Client: What is the target, and where is its site?

Consultant: It is a DUF1842 domain-containing protein from Paenibacillus. The site spans several strands and nearby loop residues, including the C-terminal tail.

Client: Here is the target sequence: MPFTTGLITNTRAFGTAASTVAVNTRNITSTPITVLMEVYVVPPATNTLTLIYVTGFTLAGHSSDTREFSVAGDIAWEVQLDQSGILSEVAFSVFGLDEFGNLVHGQNIKVEDWMPITAFSSPL

And the starting nanobody: EVQLVESGGGLVQPGRSLTLSCAASGFTGSILRAGWYRQAPGKQRELVAAINIFRTEYADSVKGRFTISRDNAKNSIYLQMNSLRPEDTALYYCAALTDDGTEGYWGQGTQVTVSS

This is the structural model for those sequences.
């Protein structure tokens, strides 16, 4: 079952709030877990949810991974994540970072704030 | 350069079986999600079955009758269609999503016709 951050507003008075989105995953179990991750943006030109990255990787037991994705210039972003296993055996969070690497206020989604969805949003 | 080529369609009688195959070539990454879609005349294209690295997904109308599978060594995706019905008549398309950051790829389709 995938989880989503929901659609996160990325506009400011001038430019965009986050330039990158950092997605953290940590395997809290002793067995390998596979993660599938999809990153979406809404470009101002189309105003349409658009898949920009898809990746899959394996987390060894008790390991972690941090991945960064460019969202500069987009008016919103959303991260969707699925994992192997039957429960939340991967702790995950995401943060918006501005062009200087500072956290964007209000763009931190902790593991408990992600919402389950029935499927990834990209067509397939 | 990425190509998806479907095969295995044809004319069959109700209650019979067909296996569709989709050969994928010309990509630099891994296939992360793949699926079969179908479109009957005058209807919108609909998902039939999807597969990713964890699980499979089926339209309600084909559950228990169709099985999607993949062979990573051959970069191929299969649809086993059992207990075929006239309403399964459609053009069947293979689709795949790779980790090279591009949009999904579609084949040209293979026709399945189920009639007496």
């Amino acid at each position: 079952m995938p989880f989503t951050t929901g659609l996160i507003t990325n506009t400011r008075a001038f430019g965009t709030a986050a330039s990158t989105v950092a997605v953290n995953t940590r395997n809290i179990t002793s067995t390998p877990i596979t993660v599938l991750m999809e990153v979406y943006v809404v470009p101002p030109a189309t105003n349409t949810l658009t898949l920009i990255y898809v990746t899959g990787f394996t987390l060894a037991g008790h390991s972690s991974d941090t991945r960064e994705f460019s969202v500069a210039g987009d008016i919103a972003w959303e991260v969707q994540l699925d994992q192997s296993g039957i429960l939340s055996e991967v702790a995950f969070s995401v943060f918006g970072l501005d062009e200087f690497g500072n956290l964007v206020h209000g763009q931190n989604i902790k593991v408990e704030d992600w919402m389950p969805i029935t499927a990834f949003s990209s067509p397939l | 350069e990425v190509q998806l080529v479907e095969s295995g369609g044809g004319l069959v009688q109700p209650g019979r079986s067909l296996t569709l195959s989709c050969a994928a070539s010309g990509f630099t990454g891994s296939i992360l999600r793949a699926g079969w879609y179908r479109q009957a005349p005058g209807k919108q294209r609909e998902l039939v079955a999807a597969i990713n690295i964890f699980r499979t997904e089926y339209a309600d109308s084909v559950k228990g009758r169709f099985t999607i599978s993949r062979d990573n060594a051959k970069n191929s995706i299969y649809l086993q269609m059992n207990s075929l019905r006239p309403e399964d008549t459609a053009l069947y398309y293979c689709a795949a999503l790779t980790d090279d950051g591009t949009e999904g790829y579609w084949g040209q389709g293979t026709q399945v016709t189920v009639s007496s």

Consultant: Numbering is sequential along each chain, with no antibody scheme. All structures and binding changes here are computed, not measured. The starting nanobody has no reliable predicted pose. Each trial is compared with the incumbent, the best design so far.

Client: What does R33K in CDR1 do?

Consultant: It is predicted to be advantageous and is kept. A defined pose appears, with binder Lys33 forming a salt bridge to target Glu38, hydrogen bonding to the Ser122 backbone and resting against Pro123 and Leu124. Arginine is also positive, so lysine's slimmer tip may simply fit better.

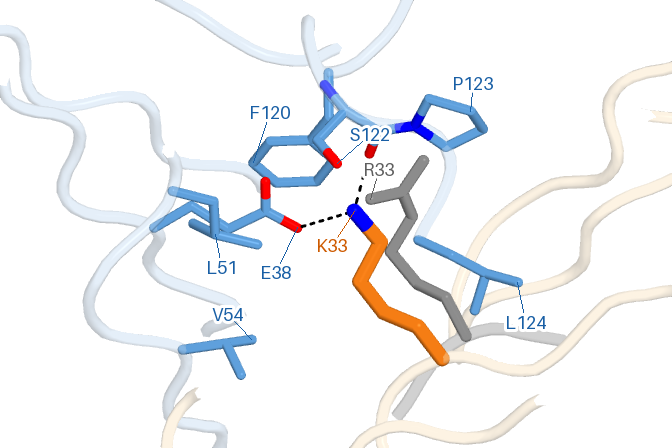
R33K near Glu38, Ser122, Pro123 and Leu124, with the old side chain gray, the new one orange and target residues blue. Throughout, dashed lines are the polar contacts of just the one model drawn; some don't hold up in repeat predictions, and the text doesn't count them.

Client: And K33G/G101F, in CDR1 and CDR3?

Consultant: The pair is predicted to be severely damaging, leaving no reliable pose. Glycine cannot replace the lysine's salt bridge, while phenylalanine adds bulk where Gly101 grazes target Val54. Either could be responsible.

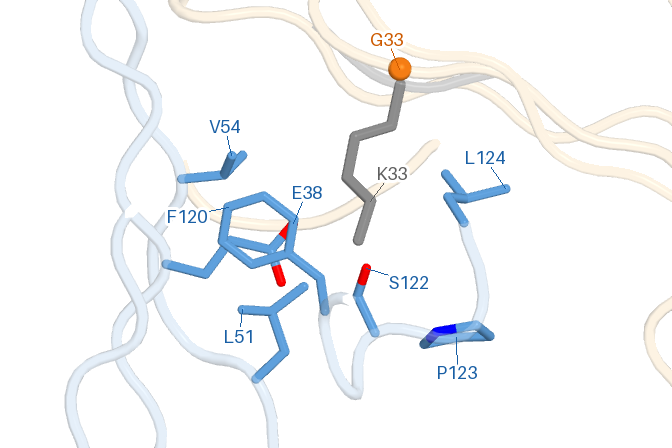
K33G near target Glu38, Ser122, Pro123 and Leu124.

Client: How does L97D in CDR3 fare?

Consultant: It is predicted to be damaging, so Leu97 stays. Leucine lies against target Val54 and Leu124, whereas aspartate only brushes Leu51 and Leu124. A short, charged side chain probably suits this hydrophobic patch poorly, and a new contact between binder Arg55 and target Pro2 does not compensate.

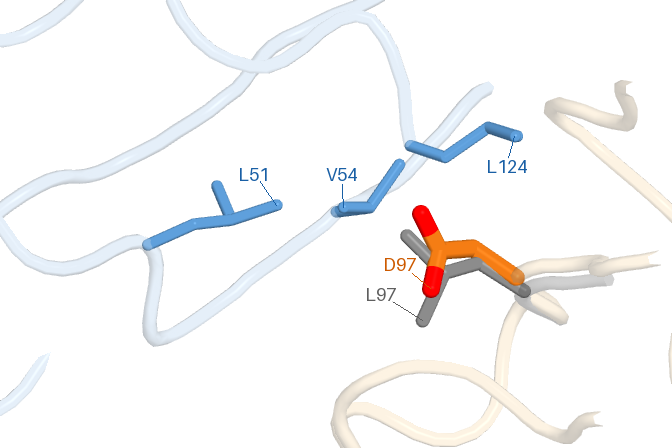
L97D near target Leu51, Val54 and Leu124.

Client: What about K33Q/A50I/F54R, across CDR1 and CDR2?

Consultant: This trial is predicted to be highly damaging, and the pose becomes uncertain. In the incumbent, Lys33 pairs with target Glu38, Ala50 meets Pro123, and Phe54 nestles among Thr34, Leu36, Asp82, Gln83 and Ser84. Lost charge, added bulk and a missing aromatic ring may each contribute.

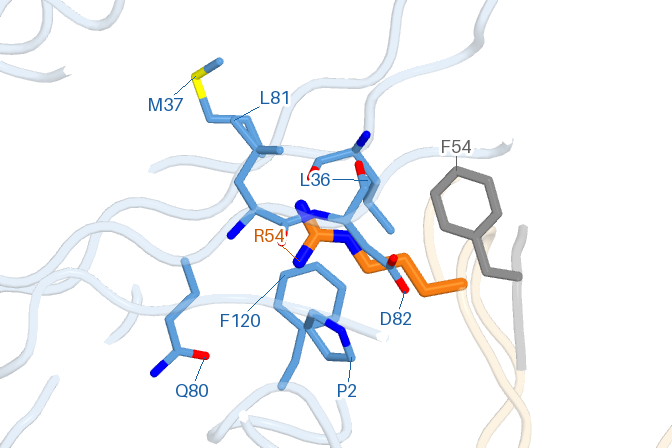
F54R, with the variant laid onto the earlier design's pose, near target Leu36, Gln80 and Asp82.

Client: And E57Y/T102A, in CDR2 and CDR3?

Consultant: Together they are predicted to be advantageous, and both carry forward. Glu57 only skims target Ala119, Phe120 and Pro123, while Tyr57 settles against Pro123, as aromatic rings often do with proline. Ala102 gives up the threonine's contact with target Tyr53. Elsewhere, binder Leu47 gains target Leu124 and binder Lys33 loses Pro123. The tyrosine plausibly helps, but its effect is not isolated.

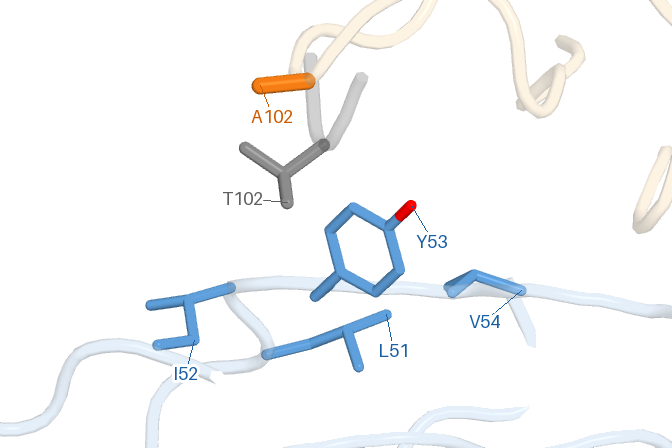
T102A near target Leu51, Ile52, Tyr53 and Val54.

Client: What happens with F54Y/R55N in CDR2?

Consultant: It is predicted to be severely damaging, with no dependable pose. Tyrosine adds a hydroxyl that may not fit where Phe54 sits, around target Leu36 and Gln83. Asparagine replaces Arg55, which contacts target Met1 and Pro2 and forms a salt bridge with Asp82. This trial cannot separate the two.

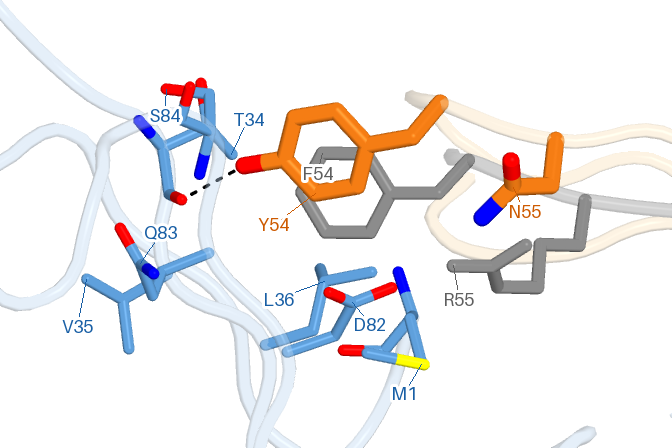
F54Y/R55N near target Met1, Leu36, Asp82 and Gln83.

Client: And A50W/F54T/A95D, in CDR2 and CDR3?

Consultant: These are predicted to be strongly damaging, and no clear pose emerges. Tryptophan may crowd target Pro123, threonine offers much less surface than Phe54, and aspartate brings charge where Ala95 lightly touches target Leu124.

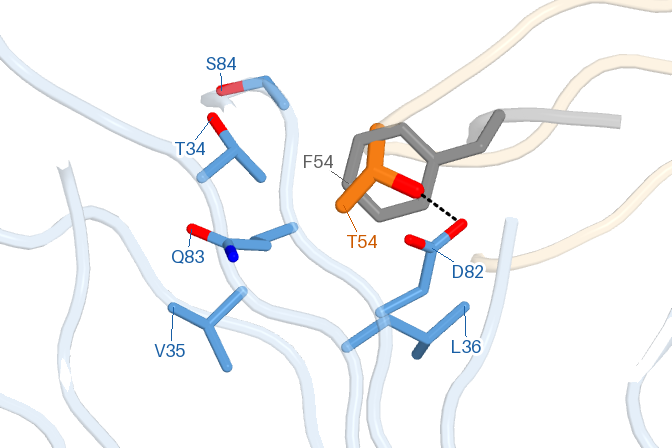
F54T near target Thr34, Leu36, Asp82 and Ser84.

Client: How about I53L/D100N, in the same loops?

Consultant: That pair is predicted to be advantageous and joins the incumbent. Binder residue 53 leans on target Leu36 before and after, and residue 100 has no consistent partner either way. A negative charge disappears, but the contacts do not explain the gain.

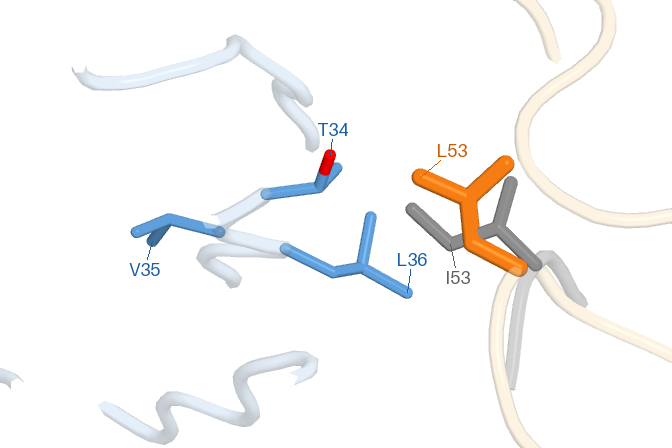
I53L near target Thr34, Val35 and Leu36.

Client: What does N52W/R55F in CDR2 do?

Consultant: It is predicted to be highly damaging, and the binder cannot be placed reliably. Asn52 sits against target Leu36, while Arg55 reaches Met1, Pro2 and Asp82. Two more aromatic rings may be too bulky for this loop.

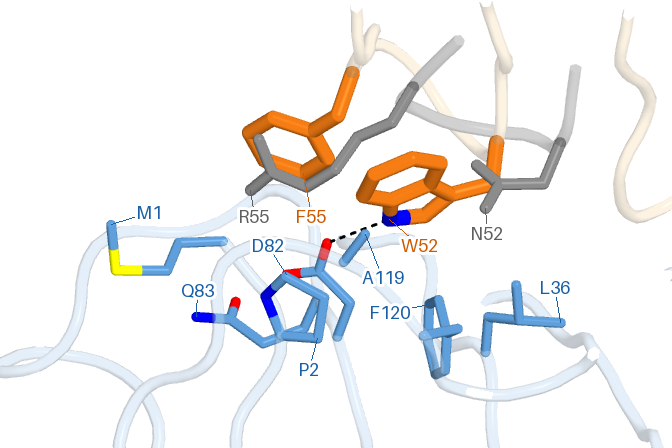
N52W/R55F near target Met1, Pro2, Leu36 and Asp82.

Client: And G101S/A102K in CDR3?

Consultant: This is predicted to be tolerated, essentially neutral, so the incumbent stands. Serine, like glycine, grazes target Ile52 and Val54. Ala102 by now rests on target Leu51 and Ile52, whereas lysine only brushes Ile52 and Tyr53, and binder Ile53's successor Leu53 is unchanged while Leu97 loses target Leu124. This stretch seems to accept polar side chains without benefiting.

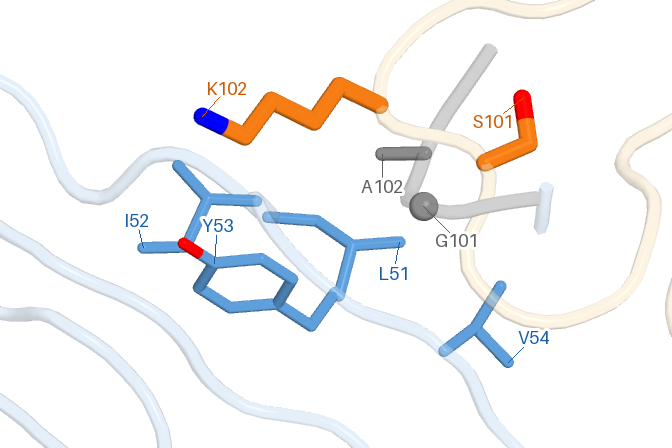
G101S/A102K near target Leu51, Ile52, Tyr53 and Val54.

Client: What about G35I/F54S/Y57E, in CDR1 and CDR2?

Consultant: The combination is predicted to be severely damaging, with no trustworthy pose. It removes the rings that meet target Leu36 and Pro123, and adds bulk where Gly35 skims target Leu124. An earlier incumbent holds a pose with Glu57, so I suspect the other two replacements more.

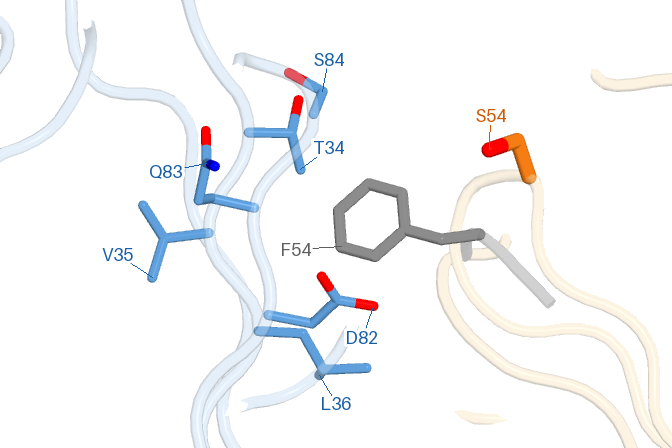
F54S near target Thr34, Leu36, Asp82 and Gln83.

Client: How does K33L/G101W fare?

Consultant: It is predicted to be strongly damaging, although a pose survives. Leu33 still touches target Leu124 but loses the Glu38 salt bridge and Ser122 hydrogen bond. Binder Leu47 and Ala50 lose target Pro123, and Phe54 loses Val35. In exchange, Trp101 lies against target Ile52 and Tyr53, binder Tyr37 hydrogen bonds to the Pro123 backbone, and Arg55 presses against Asp82. These gains apparently cannot replace the lysine's polar bonds, though tryptophan may itself disturb the fit.

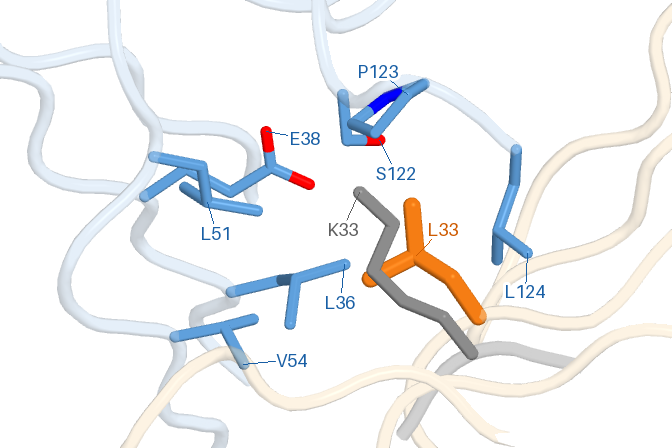
K33L near target Glu38, Ser122 and Leu124.

Client: And K33N/A95N?

Consultant: That is predicted to be highly damaging, and the pose is unresolved. Asparagine is neutral and probably too short to reach target Glu38 and Ser122 as Lys33 does. Asn95 also puts a larger, polar group where alanine just reaches target Leu124, so the blame may be shared.

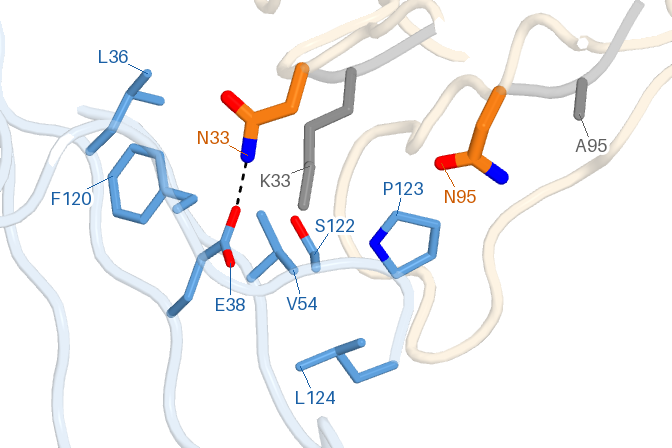
K33N/A95N near target Glu38, Ser122, Pro123 and Leu124.

Client: What happens with R55S/D99N/G104K, in CDR2 and CDR3?

Consultant: The set is predicted to be advantageous, and all three are kept. Asn99 retains the aspartate's hydrogen bond to target Thr55 and adds one to the Gly56 backbone. Lys104 reaches target Leu124, where glycine has no steady partner, and binder Gly101 gains a backbone-to-backbone hydrogen bond with target Val54. Ser55 loses the arginine's contacts, so the salt bridge to target Asp82 appears dispensable here. Its loss alone is therefore a doubtful explanation for the earlier trials involving Arg55.

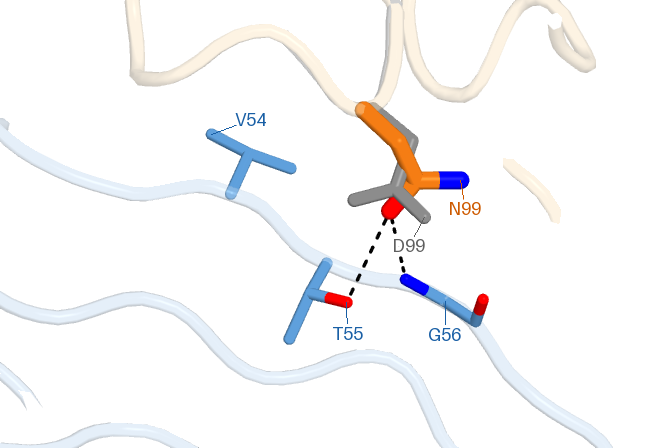
D99N near target Val54, Thr55 and Gly56.

Client: And G35F/A102F, in CDR1 and CDR3?

Consultant: They are predicted to be severely damaging, leaving no credible pose. Gly35 lies just within reach of target Leu124, and Ala102 fits against Leu51 and Ile52. Those neighbours are hydrophobic, but one or both positions may lack room for a ring.

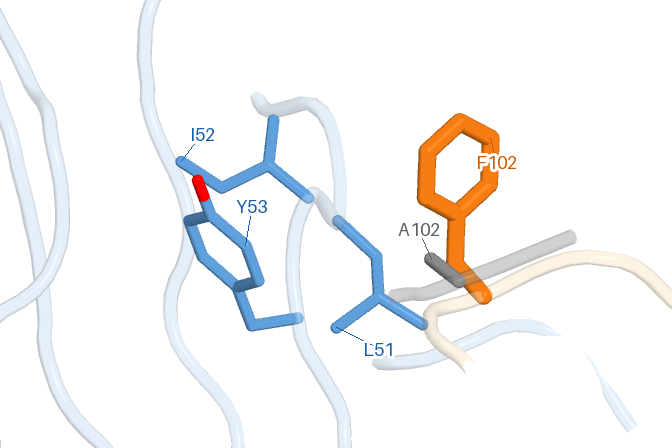
A102F near target Leu51, Ile52 and Tyr53.

Client: What about L97I/T98Q in CDR3?

Consultant: This pair is predicted to be advantageous and is adopted. Ile97 keeps the leucine's contacts with target Val54 and Leu124, and Gln98, like threonine, only grazes Val54. The difference appears at binder Asn100, which now rests on target Tyr53, hydrogen bonds to Thr55 and pairs backbone to backbone with Val54. Either replacement may help shape the loop to follow that strand.

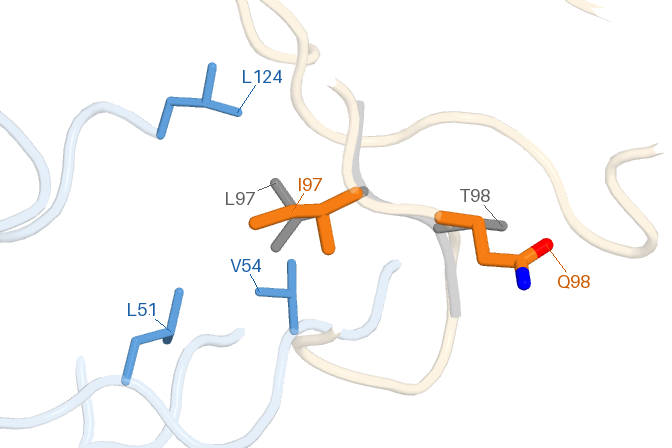
L97I/T98Q near target Leu51, Val54 and Leu124.

Client: Which design is best overall?

Consultant: The one carrying R33K/I53L/R55S/E57Y/L97I/T98Q/D99N/D100N/T102A/G104K. It is predicted to bind far better than the start, with a confidently modelled interface.

Its sequence is: EVQLVESGGGLVQPGRSLTLSCAASGFTGSILKAGWYRQAPGKQRELVAAINLFSTYYADSVKGRFTISRDNAKNSIYLQMNSLRPEDTALYYCAAIQNNGAEKYWGQGTQVTVSS

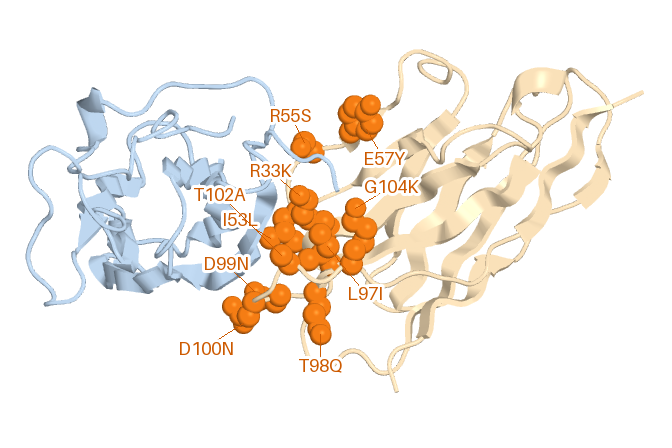
The final complex, with the target pale blue, the binder pale orange and side chains that differ from the start as orange spheres.

Client: So what does this target want from a binder?

Consultant: The predictions favor lysine at binder position 33, reaching target Glu38 and the Ser122 backbone, and a branched hydrophobic residue at 97, against Val54 and Leu124. Single replacements support both.

With less direct evidence, they favor Phe54 on the target's Leu36 patch and Tyr57 on Pro123. Binder Leu32, Asn52 and Leu53 also cover target Leu36, while Tyr37, Leu47, Ala50 and Lys104 hold the target's tail. In CDR3, they favor neutral Asn99 and Asn100 with Gly101, hydrogen bonding along target Val54 to Gly56.

They argue against replacing Lys33 or Phe54 and against an acidic residue at 97. Bulk at binder positions 35, 50, 52 and 95, or rings at 101 and 102, also looks risky, though those replacements appear only in combinations.